# Nanobody replacements against a Cryptomonas proteasome beta subunit

The target was proteasome subunit beta from Cryptomonas.

Target sequence: MDTIISIAGNDFAIIAMNTSVINSIVFVKEDLDKFMEIGKNKFLAVSGYPGDVAQFTDFIQKTLLLHSLRTGLPLSTHSVANCIRKEISECLRKNPFKISILLIGFDKGVGSSLYSVDNLGALQRMEYCVQGYAAFFLFSFLDRRYKPKMKIEDILDIIIQSKTILKNRFIINQINFLIKIVDSKGCRNIGII

Starting nanobody, numbered sequentially along the chain: EVQLVESGGGLVQAGGSLRLSCAASGFTLGDFQNYWYRQAPGKEREWVAAILIEDIIPYADSVKGRFTISRDNSKNTVYLQMNSLKPEDTAVYYCNVLKEIGPRFVISYWGQGTQVTVSS

Structure prediction before any mutation:
Amino acid sequence: MDTIISIAGNDFAIIAMNTSVINSIVFVKEDLDKFMEIGKNKFLAVSGYPGDVAQFTDFIQKTLLLHSLRTGLPLSTHSVANCIRKEISECLRKNPFKISILLIGFDKGVGSSLYSVDNLGALQRMEYCVQGYAAFFLFSFLDRRYKPKMKIEDILDIIIQSKTILKNRFIINQINFLIKIVDSKGCRNIGII
Amino acid sequence: EVQLVESGGGLVQAGGSLRLSCAASGFTLGDFQNYWYRQAPGKEREWVAAILIEDIIPYADSVKGRFTISRDNSKNTVYLQMNSLKPEDTAVYYCNVLKEIGPRFVISYWGQGTQVTVSS
């Protein structure tokens, strides 16, 4: 089950994505190609049809790089979100991408932000978002628990409780989340919970 | 040789306390994310507590407020202080460490475990 949870906190934002942790000395992280760092302070998660995920990720990486080289300036998180929306919308006429986008970023002077773009090009700034089948089970929980300007510990508590909710609804799987953060210091992994 | 050795388990009455230790050798514990897991008979191994990157310390709901994870870098040892123990805490407790090595690889080591038994 592919689940992505994203939450904007106080001057940071996180993406939690389910992953497999194996009992070995060396472990290849599952689904690494679904994550893309954009510049220093932005992180993109792409979910959906696997061929479309790979194609879009490659395309948008090159498109954003070209834009940055031509302007000489890094794009803001809002500008990256609109670029993604534009590219998805333009493909609707020919060969639509069957994907969903979560973008988190930090911009100096603005702070952190979270954007969602669906497969029809609907762009929305959000405080929290869930993608995947788990959205059906988690959305009301997140809506009750989210508060503005949460600390990382509070957000991790929400992620941990989300694991419990999903485990109780599905009898089959352990759920592990790789936690990525973006703030003024950049993008980095916090760990797996 | 890389080694994790848990100790401090035992039998304790409900409401009591225990402190588990996990001594690391062959590597520096502070370079890794540090975890405690537990496994009750007939159940899957479950996560209990962690020291993550930048010393962010989350706990499982079932132990939050009762258990405290900590690390002493000078002794290369991670601890789990377990207070207000319940029979449901009865399990083998495992120390685990994890480190990202490059973009696609994670290295993980496990200890052999220590038994904790909480009687009613």

Every structure and binding outcome described here was computed rather than measured.

## Trial 1: Q33W

Q33W made predicted binding much stronger. In CDR1, the glutamine had only grazed the target strand at I190, G191 and I192. Tryptophan packed along N189 through I192 and hydrogen-bonded to the I190 backbone. Its broad ring and NH donor probably suited a strand offering both nonpolar surface and backbone carbonyls. Although framework contacts with target Q174 and N23 disappeared, this design became the parent.

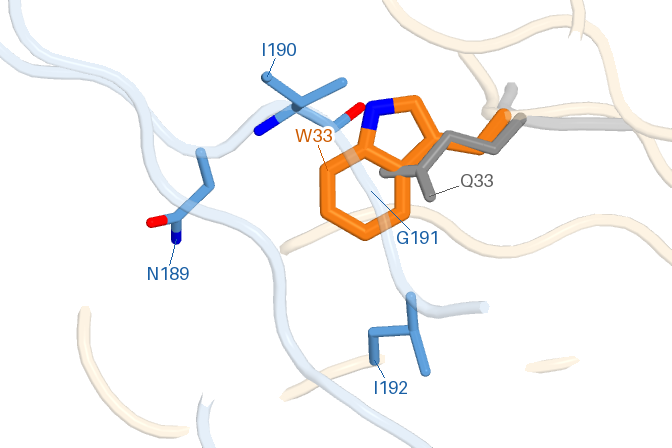
Q33W beside target N189, I190, G191 and I192, with the old side chain gray, the new one orange and target residues blue. Only one of the repeated predictions is pictured each time, with dashes for its possible hydrogen bonds; only those that persist from model to model count as bonds in the text.

## Trial 2: Y35L+L52I+P103I+S108Y

Y35L+L52I+P103I+S108Y gave a far poorer predicted binder, with no reliable binding geometry. In the parent, CDR1 Y35 had packed against target I192 and hydrogen-bonded to its backbone, while CDR2 L52 lay against target I190 and G191. The CDR3 positions 103 and 108 had made little contact. Leucine could not supply the tyrosine's hydrogen bond, a plausible but unisolated cause.

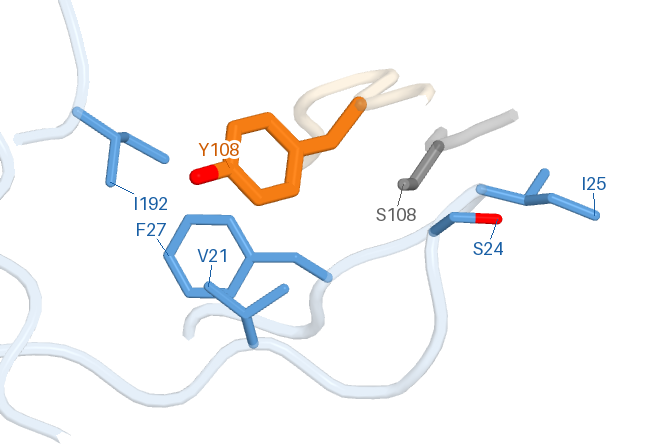
S108Y with target V21, S24, I25, F27 and I192.

## Trial 3: Y35L+G102S+F105L

With Y35L+G102S+F105L, predicted binding was much weaker. The nanobody shifted, L35 only brushed target I192 and N176, and W33 lost its hydrogen bond to target I190. In CDR3, position 105 moved from target F27 to S20, I22 and V28, while position 102 still had no stable contact. The shift suggested a loosened hold on the I190–I192 strand.

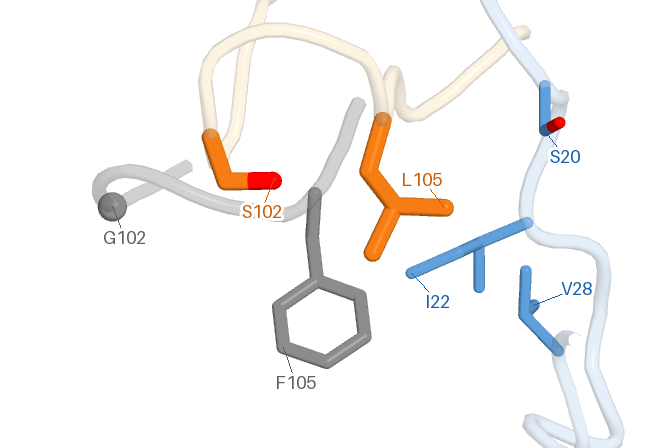
F105L and G102S with target S20, I22 and V28, the old binder overlaid on the new pose.

## Trial 4: I56L+I57K+V106F

I56L+I57K+V106F was predicted to stabilize the complex and became the parent. In CDR3, V106 had hardly reached the target, whereas F106 packed against target F27, K29 and I192 and formed a backbone hydrogen bond with F27. In CDR2, position 56 kept target I152 but traded I190 for the helix residues E153 and L156. Position 57 made no lasting contact either way. The phenylalanine's longer nonpolar reach was a likely contributor, though it was not tested alone.

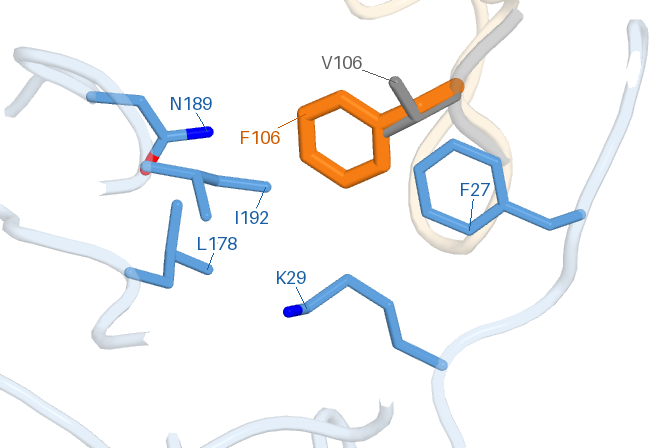
V106F among target F27, K29, L178, N189 and I192.

## Trial 5: Y59F

Y59F left predicted binding essentially unchanged, so the parent stayed. Both rings at this CDR2 position just skimmed target I160, suggesting that the hydroxyl contributed little.

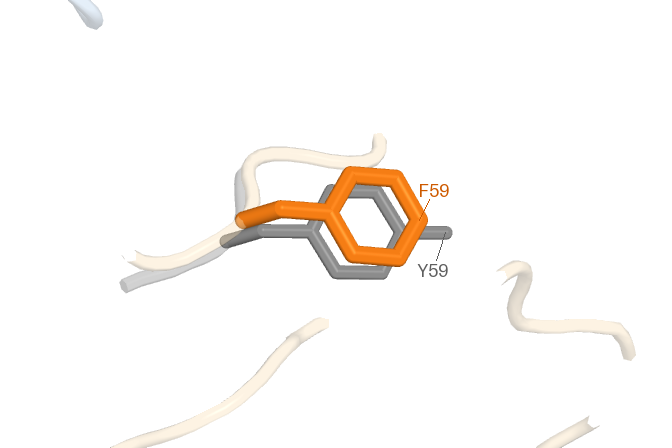
Y59F, with no target residue near enough to be drawn.

## Trial 6: I53A+R104W+F105R+S108Q

The I53A+R104W+F105R+S108Q variant was expected to be a stronger binder and was carried forward. In CDR3, R104 had touched target V28 and L32. Tryptophan kept both and also reached F35, F43, L178 and K180, a largely hydrophobic pocket apparently suited to a big ring.

The loop's backbone pairing also slid along the target: position 104 moved from K29 to V28, 106 from F27 to V26, and 108 from I25 to S24. Position 105 exchanged target V26 and V28 for I25. In CDR2, A53 gave up packing against target R188 but retained the backbone hydrogen bond to I190. No single replacement could be credited.

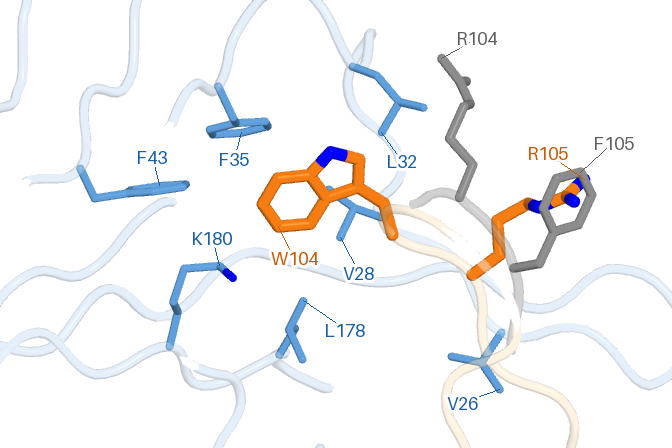
R104W and F105R with target V26, V28, L32, F35, F43, L178 and K180.

## Trial 7: L29V+L56I+W104D+I107E

Predicted binding after L29V+L56I+W104D+I107E was about level with the parent, which was retained. D104 lost much of the pocket packing but kept the backbone bond to target V28, adding a salt bridge with K180 and a hydrogen bond to N189. These polar contacts may have compensated for the missing ring. E107 still lay against target I25, I56 made only light contact, and CDR1 position 29 stayed uninvolved.

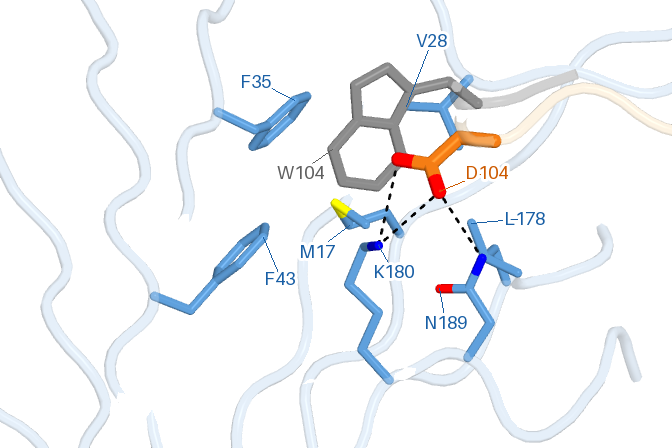
W104D with target M17, V28, F35, F43, L178, K180 and N189.

## Trial 8: L56I

L56I alone made no appreciable difference to predicted binding and was not kept. Isoleucine contacted target I152 and I190 in place of leucine's I152, E153 and L156. Either aliphatic shape seemed adequate here, hinting that trial 4 owed its gain to something other than I56L.

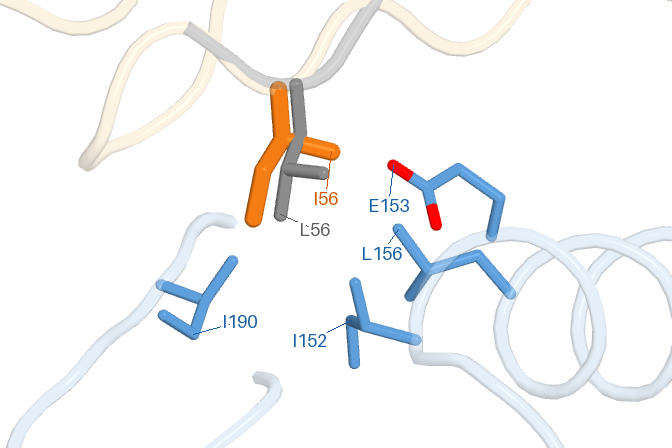
L56I near target I152, E153, L156 and I190.

## Trial 9: A53L+L56W+W104R+F106W

A53L+L56W+W104R+F106W was predicted to destabilize the complex severely. R104 touched only target L32 and lost the backbone bond to V28. W106 packed against target V28 and L178 but no longer paired with V26, and Q108 lost its bond to target S24. In CDR2, L53 added target R188, and W56 lay against I152 and I190. The unzipping of CDR3 from the target strand was the likeliest explanation.

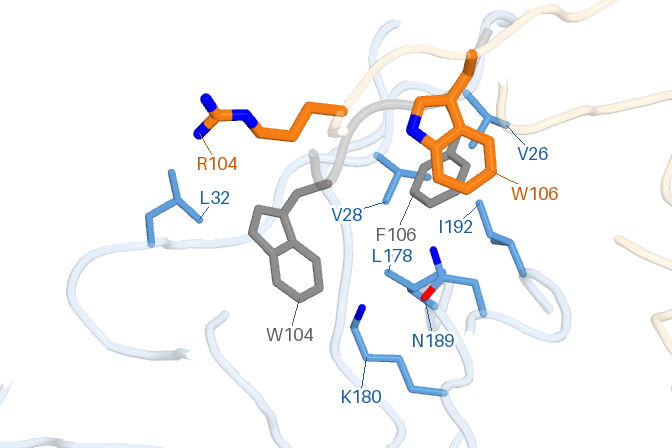
W104R and F106W with target V26, V28, L32, L178, K180, N189 and I192.

## Trial 10: Y35W+L52F+L56P+Y59P

Y35W+L52F+L56P+Y59P produced a much poorer predicted binder that could not be placed dependably on the target. Larger rings at 35 and 52 may have crowded the target's I190–I193 strand. The prolines, replacing a helix contact at 56 and a marginal one at 59, could also have distorted CDR2.

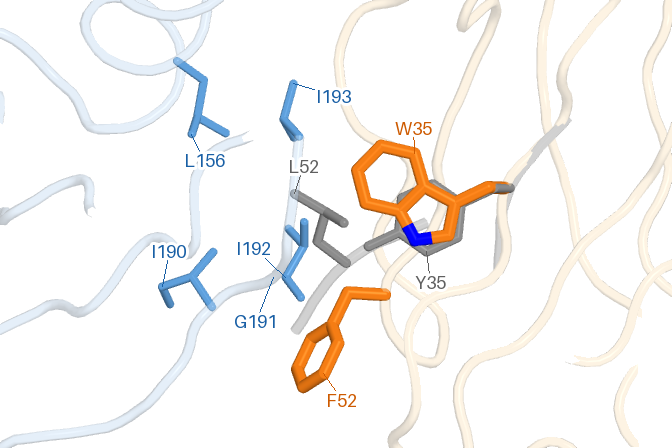
L52F and Y35W with target L156 and I190 through I193, the variant overlaid on the earlier design's pose.

## Trial 11: Y35A+L56K+W104F+R105K

Predicted binding was far weaker with Y35A+L56K+W104F+R105K. A35 lost contact with the target, and both W33's hydrogen bond and L52's packing at target I190 vanished. The other positions stayed engaged: F104 occupied the pocket at target F35 and F43, K56 formed a salt bridge with target E153, and K105 touched target I25 and F27. That pattern pointed toward the missing tyrosine, without isolating it.

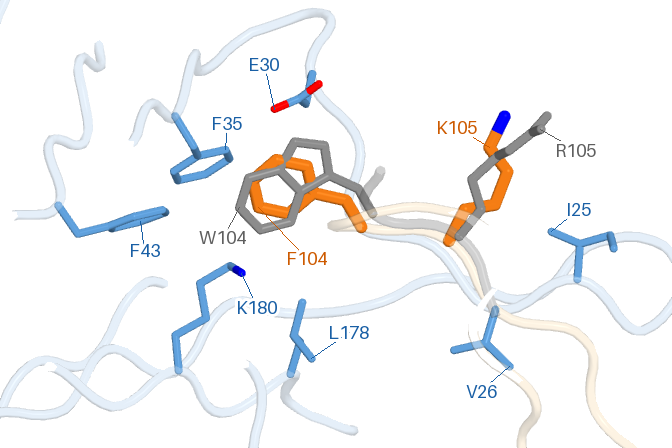
W104F and R105K with target I25, V26, E30, F35, F43, L178 and K180.

## Trial 12: Y35R+L52I+L56F

The Y35R+L52I+L56F design was expected to be a much weaker binder, and its placement on the target was uncertain. The replacements put a charge where Y35 had met target I192, altered the branching against target I190, G191 and I193, and added bulk beside the I152 helix. Any of these might have disrupted the fit.

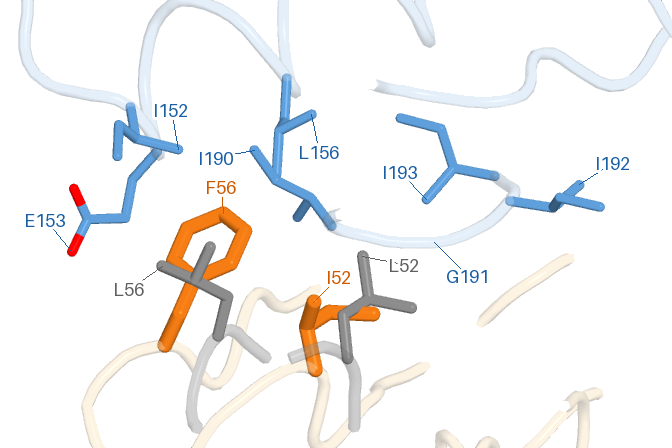
L56F and L52I with target I152, E153, L156 and I190 through I193.

## Trial 13: W33A+I101Y+W104F+F106V

W33A+I101Y+W104F+F106V sharply weakened predicted binding. A33 no longer reached the target's N189–I192 strand. F104 and V106 lost their backbone bonds and merely grazed target F27 and I25, respectively, while Y101 had no consistent contact. Since F104 had occupied the pocket in trial 11, its displacement here probably reflected the accompanying loss of the rings at 33 and 106.

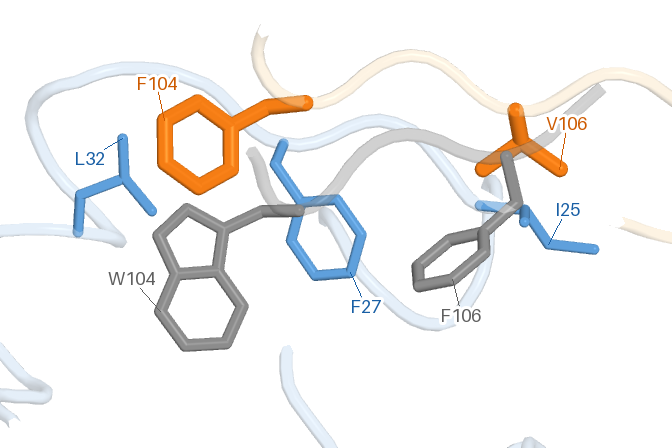
W104F and F106V with target I25, F27 and L32, the old binder overlaid on the new pose.

## Trial 14: I101M

I101M was neutral for predicted binding and was set aside. This CDR3 position went from a faint touch on target I25 to no persistent contact. The accompanying loss of L98 packing on target V26 and I107 packing on target I25 seemed to cost little.

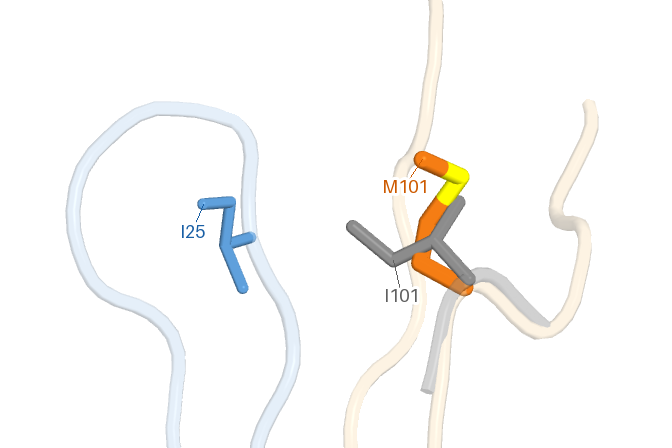
I101M near target I25.

## Trial 15: Y35K+L56V+L98Y

Y35K+L56V+L98Y yielded a far poorer predicted binder, even though K35 and CDR3's Y98 both hydrogen-bonded to the backbone of target I192. Lysine lacked the tyrosine's packing on I192, V56 retained only target I152, and position 98 lost target V26. Hydrogen bonding alone apparently could not stand in for the parent's nonpolar fit.

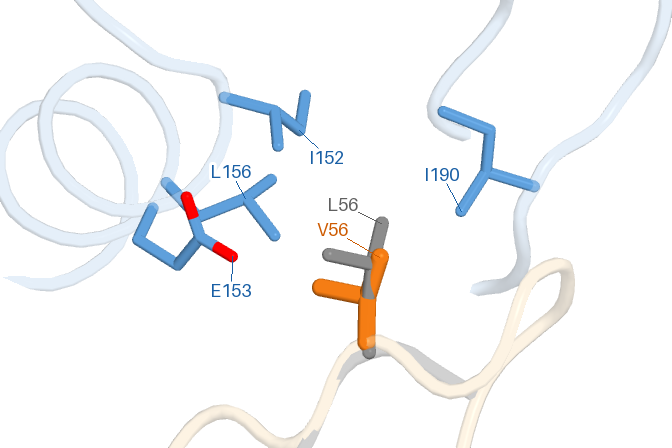
L56V beside target I152, E153, L156 and I190.

## Trial 16: P58S+E100Q+P103L+Q108M

With P58S+E100Q+P103L+Q108M, predicted binding held steady and the parent was kept. Q100 preserved the hydrogen bond to target N189, suggesting that the charge was dispensable. M108 reproduced the backbone bond to target S24 and the packing on S24 and V26. Positions 58 and 103 were peripheral before and after.

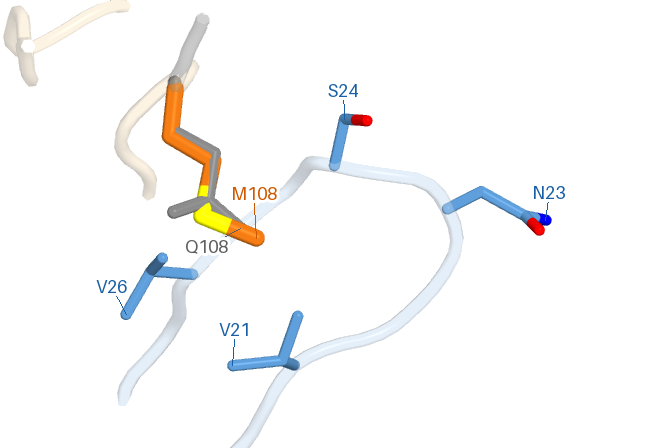
Q108M with target V21, N23, S24 and V26.

## The final design

The best design came from trial 6 and carried Q33W+I53A+I56L+I57K+R104W+F105R+V106F+S108Q. Its interface was modelled confidently, and its predicted binding was much stronger than the starting nanobody's.

Final sequence: EVQLVESGGGLVQAGGSLRLSCAASGFTLGDFWNYWYRQAPGKEREWVAAILAEDLKPYADSVKGRFTISRDNSKNTVYLQMNSLKPEDTAVYYCNVLKEIGPWRFIQYWGQGTQVTVSS

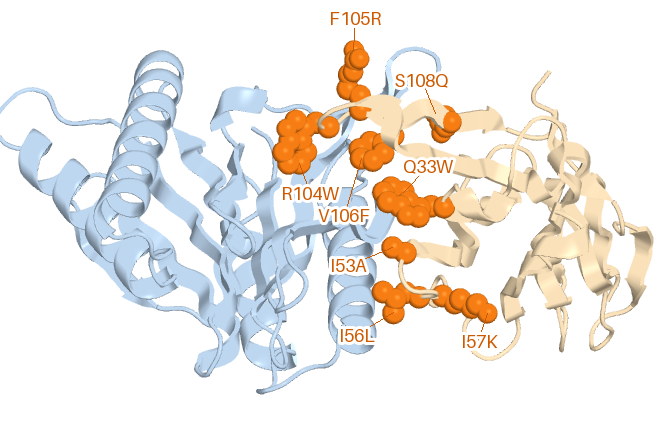
The whole final complex, with the target pale blue, the binder pale orange and side chains that differ from the start shown as orange spheres.

## What the predictions favored

The predictions favored a binder that held two target strands. Along target N189–I193, they favored tryptophan at binder position 33, the only gain traced to a single replacement, together with Y35, L52 and a backbone bond from position 53. Both aromatics combined packing with hydrogen bonding. Every variant that replaced Y35 or L52 was a much poorer predicted binder, although each carried other replacements too.

Along target S24–V28, they favored backbone pairing through binder positions 104, 106 and 108, with phenylalanine at 106 reaching target L178 and I192. Position 104 could fill the F35/F43 pocket with tryptophan or, in one combined variant, engage target K180 with aspartate. Leucine or isoleucine suited position 56 beside target I152, while binder E54 and K64 formed salt bridges with target R188 and D157. Positions 59 and 101 tolerated conservative replacements, as did 58, 100, 103 and 108 in one combination.

The predictions argued against shrinking W33, against replacing Y35, and against combinations that pulled CDR3 out of its backbone pairing.